Designing a minibinder for a Colwellia nucleotidyltransferase domain

A tryptophan stands out from a helix of the target, a polymerase beta nucleotidyltransferase domain-containing protein from Colwellia. Valines, threonines and glutamates share that helix, and aspartates lie just beyond it.

Target sequence: MVIDLNTQLITALKQYFPDIKLLYLFGSHVSNQAHKNSDIDLAVLLANKISTVTRWEIQQELAVEFNVDVDLIDLLSASTVMQNEIVNKGNCLYDAKDYKGEFEMQVMSMYQHLNEERSSLLTAFKGE

Starting binder, 63 residues: METIREEIARELIREIEELQIRFVRFIKKHGGTISRKRKERVISRFEERLEELEEELEAVLAQ

In silico complex, binder last:
Amino acid sequence: MVIDLNTQLITALKQYFPDIKLLYLFGSHVSNQAHKNSDIDLAVLLANKISTVTRWEIQQELAVEFNVDVDLIDLLSASTVMQNEIVNKGNCLYDAKDYKGEFEMQVMSMYQHLNEERSSLLTAFKGE
Amino acid sequence: METIREEIARELIREIEELQIRFVRFIKKHGGTISRKRKERVISRFEERLEELEEELEAVLAQ
Repeated sequence: MVIDLNTQLITALKQYFPDIKLLYLFGSHVSNQAHKNSDIDLAVLLANKISTVTRWEIQQELAVEFNVDVDLIDLLSASTVMQNEIVNKGNCLYDAKDYKGEFEMQVMSMYQHLNEERSSLLTAFKGE
Repeated sequence: METIREEIARELIREIEELQIRFVRFIKKHGGTISRKRKERVISRFEERLEELEEELEAVLAQ
């Protein structure tokens, strides 16, 4: 019996981040374009930002474990545009204590605010 | 007294040193068990990250 990839990812990420709040999988593995050598794209929500060197090291450890390239996004350090992409197109694999709902609402609100700041600059397009 | 720019530069130098230390440790830990292809990929990703930090440091020092 083979443990599925999602279970393996949850186990691995909880080992590195015991206090992880959320784990998302995104990219080709969510869009059904994955094959056995596809990169793994992960995003984590933690209590605090992680150092870029620690994030880099964990990426390489995961790449050894899963034998493919791994990209690890720290959601606290990511742009609102990137957060919105992950929340809407990604798959939340793990939620430690009902963090998903509040986080996704915050991302949506910030993304709407960003778009509202642009809307005055785009009024010409609306008058088309 | 150290300026904000000097503090940023010092932090980048520390990150570069830490990255190099962690890379050496990673190779010692895994070098005998990972494939040549995986090893080459890790080296390439290390070089990319190092270049990013060095470029950031140069930008700060060029103020």

The tryptophan is Trp56, and the binder meets it with two helices. Each mutant is compared with the parent, meaning the best design so far. All structures here are computed, so every effect on binding is a prediction rather than a measurement.

Q: What does R38F do in the binder's second helix?

A: It ranks far worse. Arg38 rests against target Ala63 and Val68 and forms a salt bridge with Asp69, whereas the mutant cannot be placed reliably on the target. Phenylalanine offers a nonpolar surface but no charge, so the lost pairing is a likely cause.

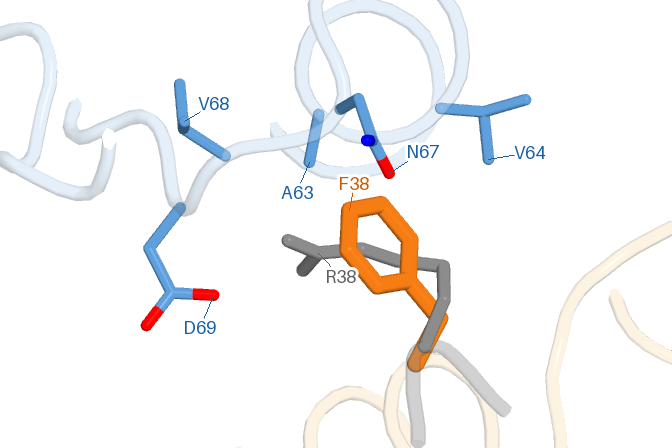
R38F near target Ala63, Val68 and Asp69, with the old side chain gray, the new one orange and target residues blue. Here and below, any dashes link polar atoms that lie close in one sampled model; the text goes by what most predictions agree on, which may be fewer bonds.

Q: How does E17A, in the first helix, fare?

A: It comes out ahead in the prediction and becomes the parent. Neither side chain keeps contact with the target, so contacts do not explain the gain. Alanine's preference for helices may contribute.

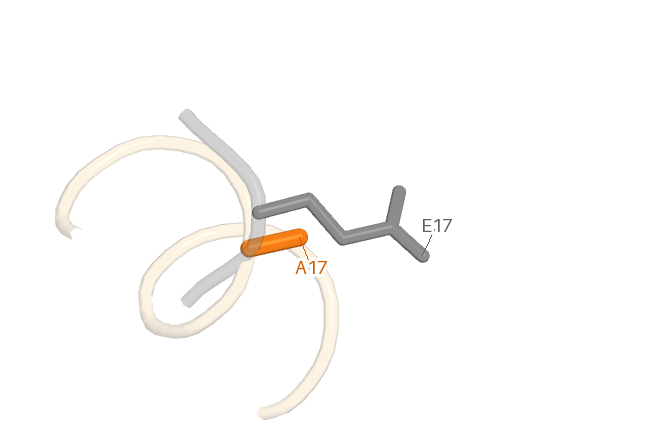
E17A, with no target residue close enough to draw.

Q: What follows from R22F in the first helix?

A: Predicted binding is greatly reduced. Arg22 lies against target Val53, Thr54 and Glu57, hydrogen bonding to the threonine and pairing with the glutamate's charge. Phenylalanine can do neither, which may be why the mutant finds no dependable binding position.

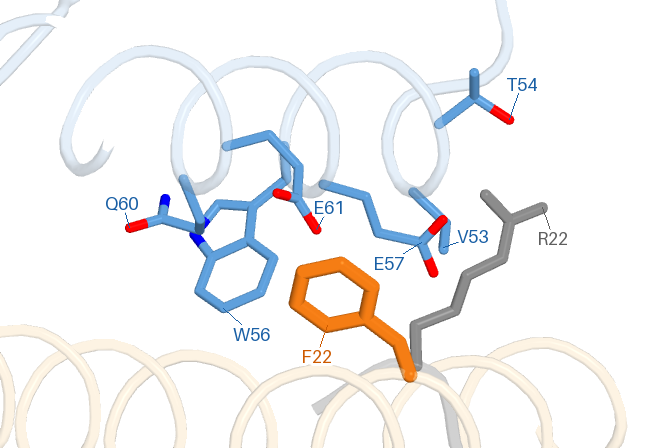
R22F near target Val53, Thr54 and Glu57.

Q: What about K39V in the second helix?

A: This mutation is expected to help, and it is carried forward. Position 39 makes no lasting target contact before or after. Elsewhere, binder Arg45 regains a salt bridge to target Asp69 that the starting design has, while binder Arg38 leaves target Ala63. The benefit is presumably indirect.

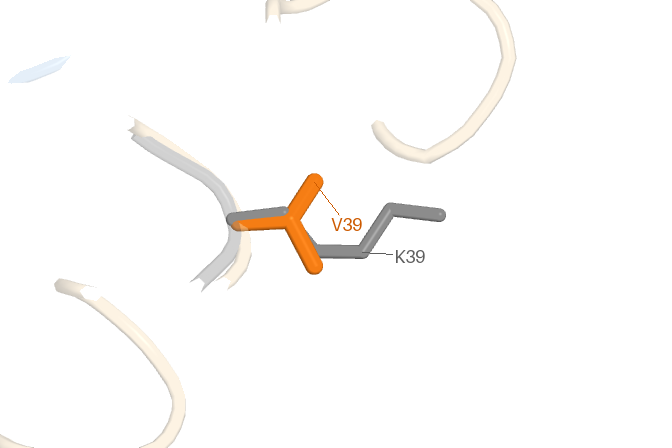
K39V, with no target residue within drawing range.

Q: How does R49A, also in the second helix, compare?

A: It falls far behind in the prediction. Arg49 hydrogen bonds to target Thr52 and lies against Trp56, although it is close to the target's similarly charged Arg55. With alanine, no convincing complex emerges, perhaps because a methyl group cannot reach that surface.

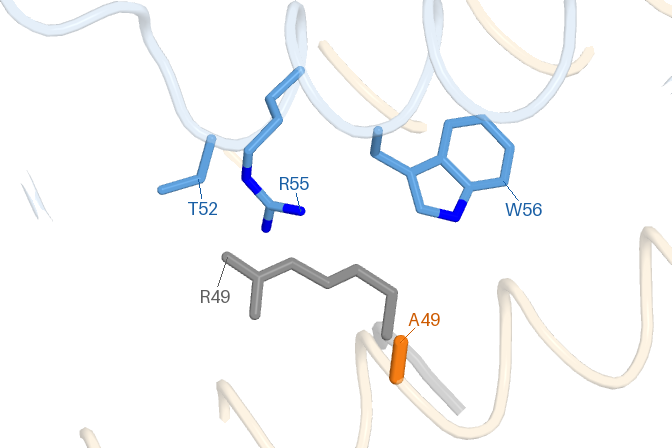
R49A laid onto the earlier design's pose, beside target Thr52, Arg55 and Trp56.

Q: What happens with F23L in the first helix?

A: The mutant ranks worse. Leucine touches target Trp56, as Phe23 does. Binder Val42 gains contact with target Gln60, but binder Arg22 stops packing against target Thr54. Replacing the ring with a smaller side chain may shift how the helices sit.

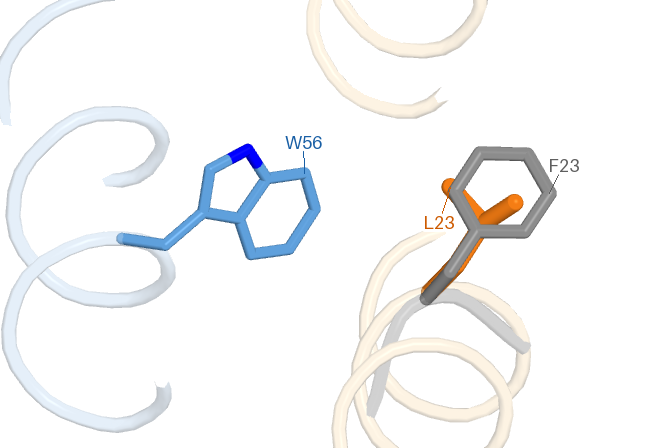
F23L beside target Trp56, with the old binder laid onto the new pose.

Q: And F23Y at the same position?

A: It is predicted to be harmful. The ring still meets target Trp56, but binder Arg45 loses its salt bridge to target Asp69. Together with the leucine result, this suggests that the site prefers phenylalanine's shape without an added hydroxyl.

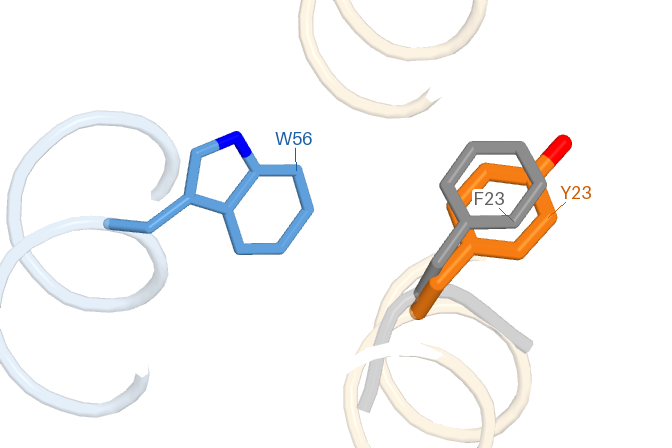
F23Y beside target Trp56.

Q: What does F46Y do in the second helix?

A: Predicted binding is essentially unchanged, and the parent keeps Phe46. Either ring contacts target Trp56. The hydroxyl appears to be accommodated here, so two phenylalanines touching the same target residue need not accept the same substitution.

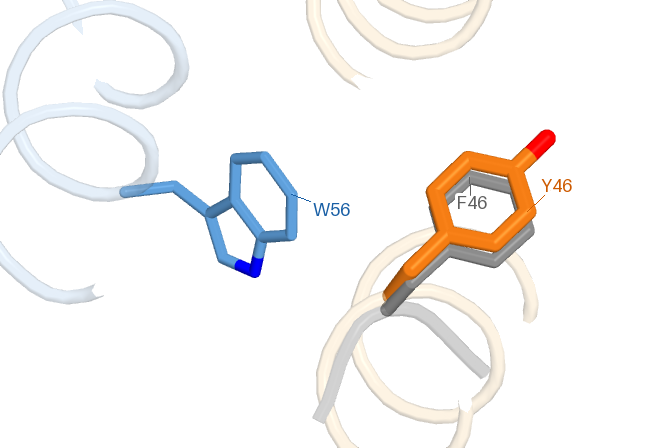
F46Y next to target Trp56.

Q: How does L53F, farther along the second helix, turn out?

A: Predicted binding is improved, and this mutant is the new parent. Binder Leu53 has no persistent target contact, but phenylalanine reaches target Thr52 and Val53. Binder Arg49 also trades its hydrogen bond to Thr52 for packing against it. The larger ring probably extends the nonpolar interface.

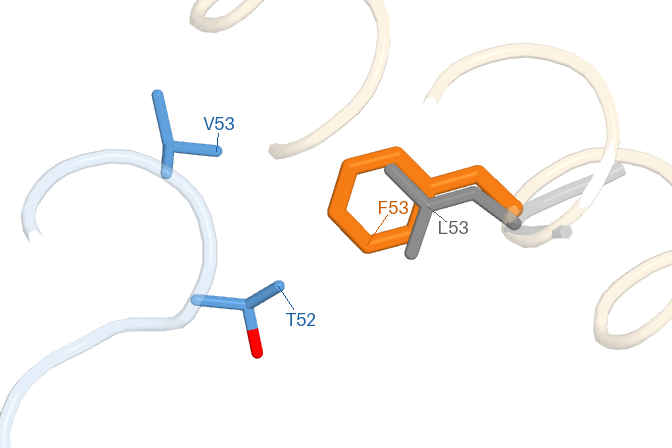
L53F beside target Thr52 and Val53.

Q: What does R49A do in this new parent?

A: Again it ranks far worse. Arg49 now packs against target Thr52 and Trp56, and trimming it leaves the binder's placement uncertain. Since this parent already lacks the hydrogen bond to Thr52, lost packing looks the likelier explanation.

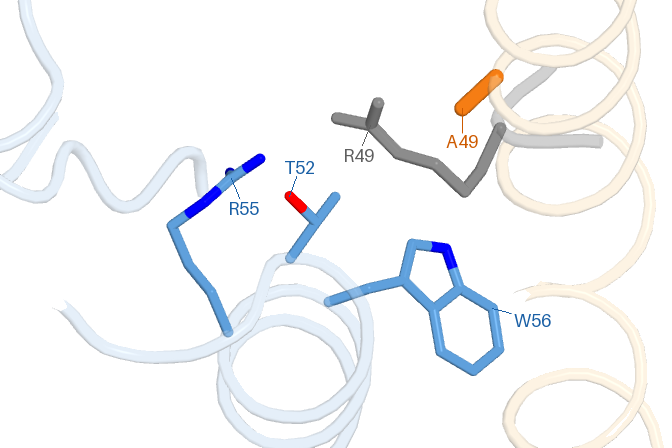
R49A superimposed on the earlier design's pose, with target Thr52, Arg55 and Trp56.

Q: What if the mutation is R49T?

A: It is expected to hurt badly. The arginine's contacts with target Thr52 and Trp56 give way to a complex that cannot be modelled with confidence. Threonine is short and branches near the backbone, so it probably lacks reach and may also weaken the helix.

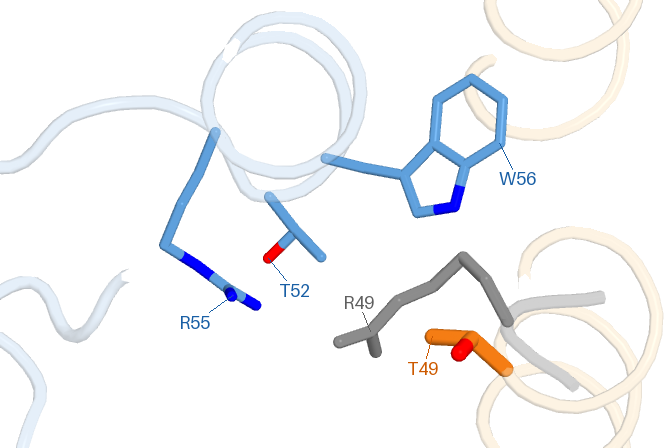
R49T laid onto the earlier design's pose, near target Thr52, Arg55 and Trp56.

Q: And R49L?

A: It is predicted to be harmless, though the parent retains Arg49. Leucine preserves the packing against target Thr52 and Trp56 without putting a positive charge near Arg55, and binder Arg25 gains a salt bridge to target Glu57. Position 49 seems to need enough hydrocarbon bulk, which arginine's long stem also supplies.

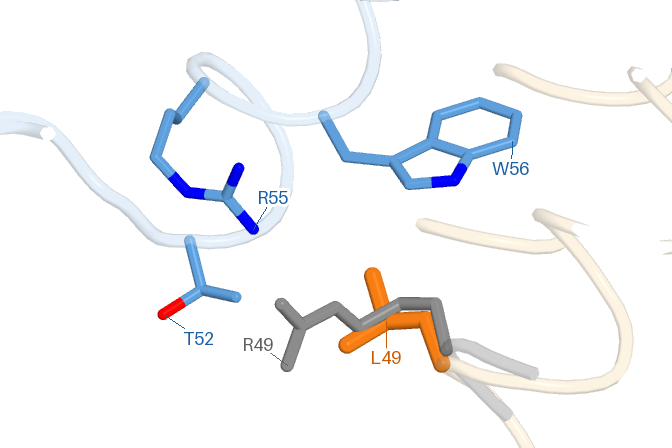
R49L beside target Thr52, Arg55 and Trp56.

Q: What is the effect of L19F in the first helix?

A: Predicted binding is sharply reduced. Like Leu19, phenylalanine touches target Val53 and Trp56. However, binder Arg22 loses its packing against target Thr54 and Glu57, and binder Phe23 comes away from Trp56. Extra bulk in an already filled space may push these neighbours off the target.

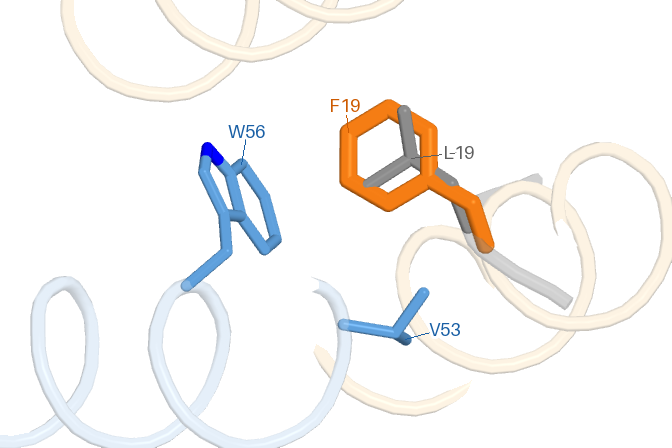
L19F beside target Val53 and Trp56.

Q: How does V42A fare in the second helix?

A: It ranks about level and is not kept. Val42 only grazes target Trp56 and Gln60, and alanine just brushes Gln60. Such marginal contact probably leaves little to lose.

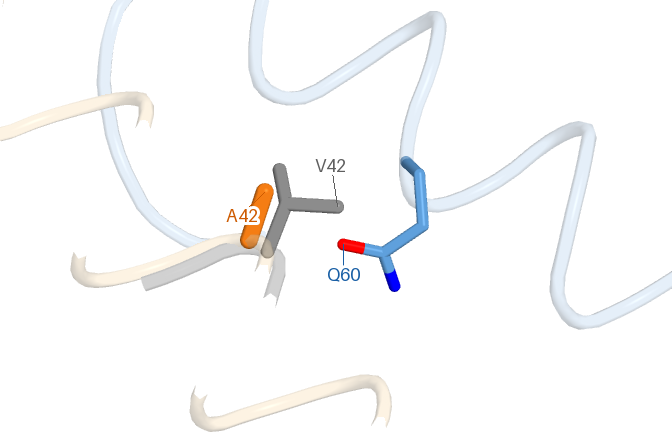
V42A near target Gln60.

Q: What comes of R45K, one turn along?

A: The prediction is about even, and Arg45 stays. Arginine forms salt bridges with target Asp69 and Asp71 and hydrogen bonds to the backbone of Val70. Lysine gives these up, keeps a backbone hydrogen bond with target Trp56 and settles against Gln60. The new packing may compensate, or the salt bridges may contribute little.

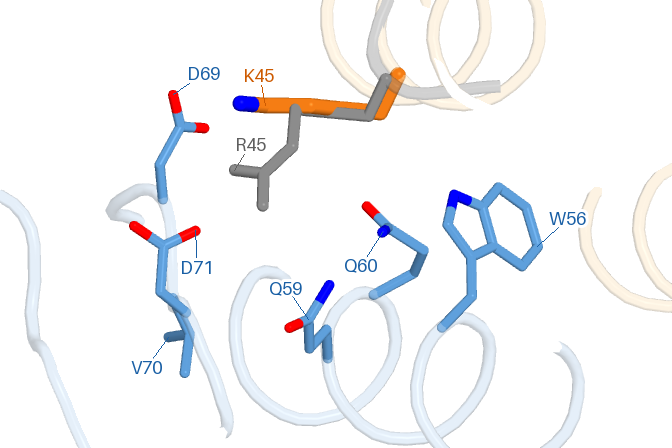
R45K among target Trp56, Gln60, Asp69, Val70 and Asp71.

Q: What does the charge reversal E15K do in the first helix?

A: The mutant comes out behind in the prediction. Both side chains touch target Val53, but binder Arg49 loses its packing against target Thr52. The added positive charge may disturb that arginine, although the contacts do not establish a cause.

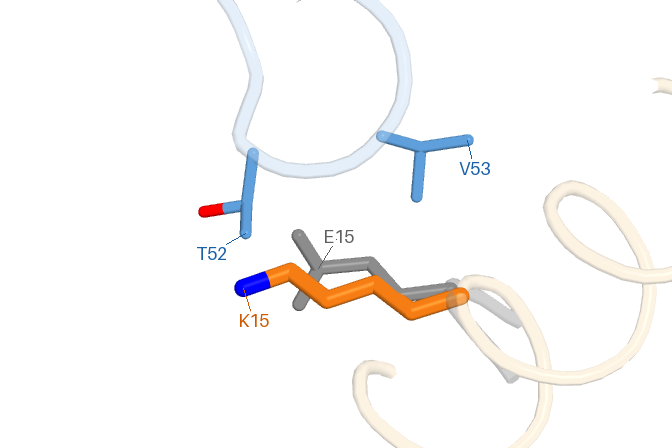
E15K near target Thr52 and Val53.

Q: How does F53R, in the binder's second helix, compare?

A: It is predicted to be very harmful. Phe53 covers target Thr52 and Val53, while arginine holds no stable contact there. Binder Glu15 gains a hydrogen bond to Thr52, but binder Arg49 stops packing against that residue, and binder Arg45 loses its backbone hydrogen bond with target Trp56. A flexible, charged side chain seems poorly suited to this largely nonpolar patch.

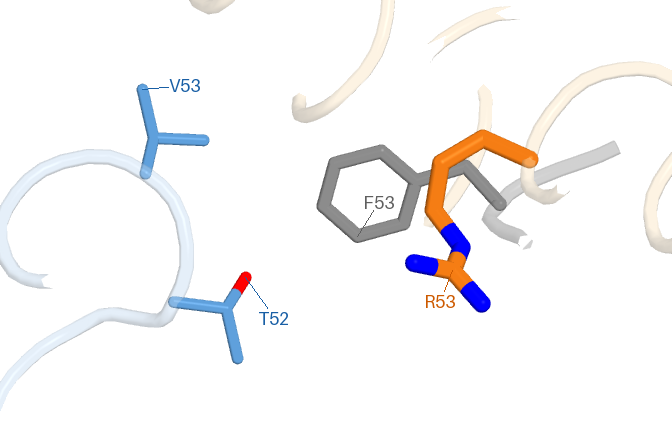
F53R near target Thr52 and Val53.

The best design overall carries E17A, K39V and L53F. It ranks far better than the start, and its interface is predicted with confidence.

Final sequence: METIREEIARELIREIAELQIRFVRFIKKHGGTISRKRVERVISRFEERLEEFEEELEAVLAQ

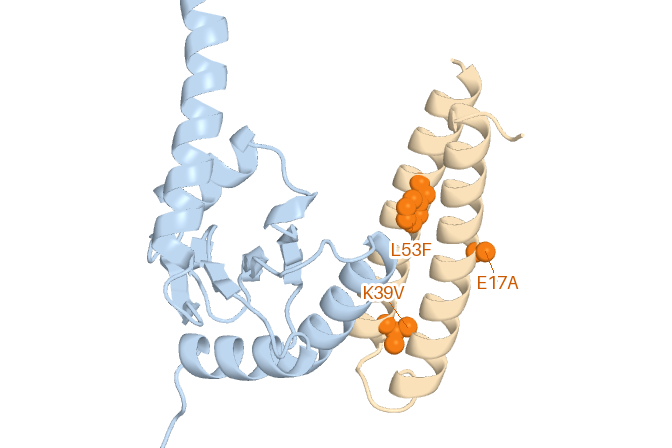
The final complex, with the target pale blue, the binder pale orange and the side chains from E17A, K39V and L53F as orange spheres.

The predictions favor a binder that fits nonpolar surface closely around target Thr52, Val53 and Trp56. On the binder, that means leucine at 19, phenylalanine at 23 and 53, phenylalanine or tyrosine at 46, and arginine or leucine at 49. They also favor Arg22 and Arg38 opposite target Glu57 and Asp69, respectively, while binder position 45 accepts arginine or lysine. Away from direct contact, binder Ala17 and Val39 are preferred. Binder Phe26, Lys29, His30 and Ile34 cover the region around target Glu61 and Val64, but their importance is untested.

The changes to avoid in the binder, according to the predictions, are phenylalanine in place of Arg22, Arg38 or Leu19, leucine or tyrosine at 23, a short side chain at 49, lysine at 15 and arginine at 53.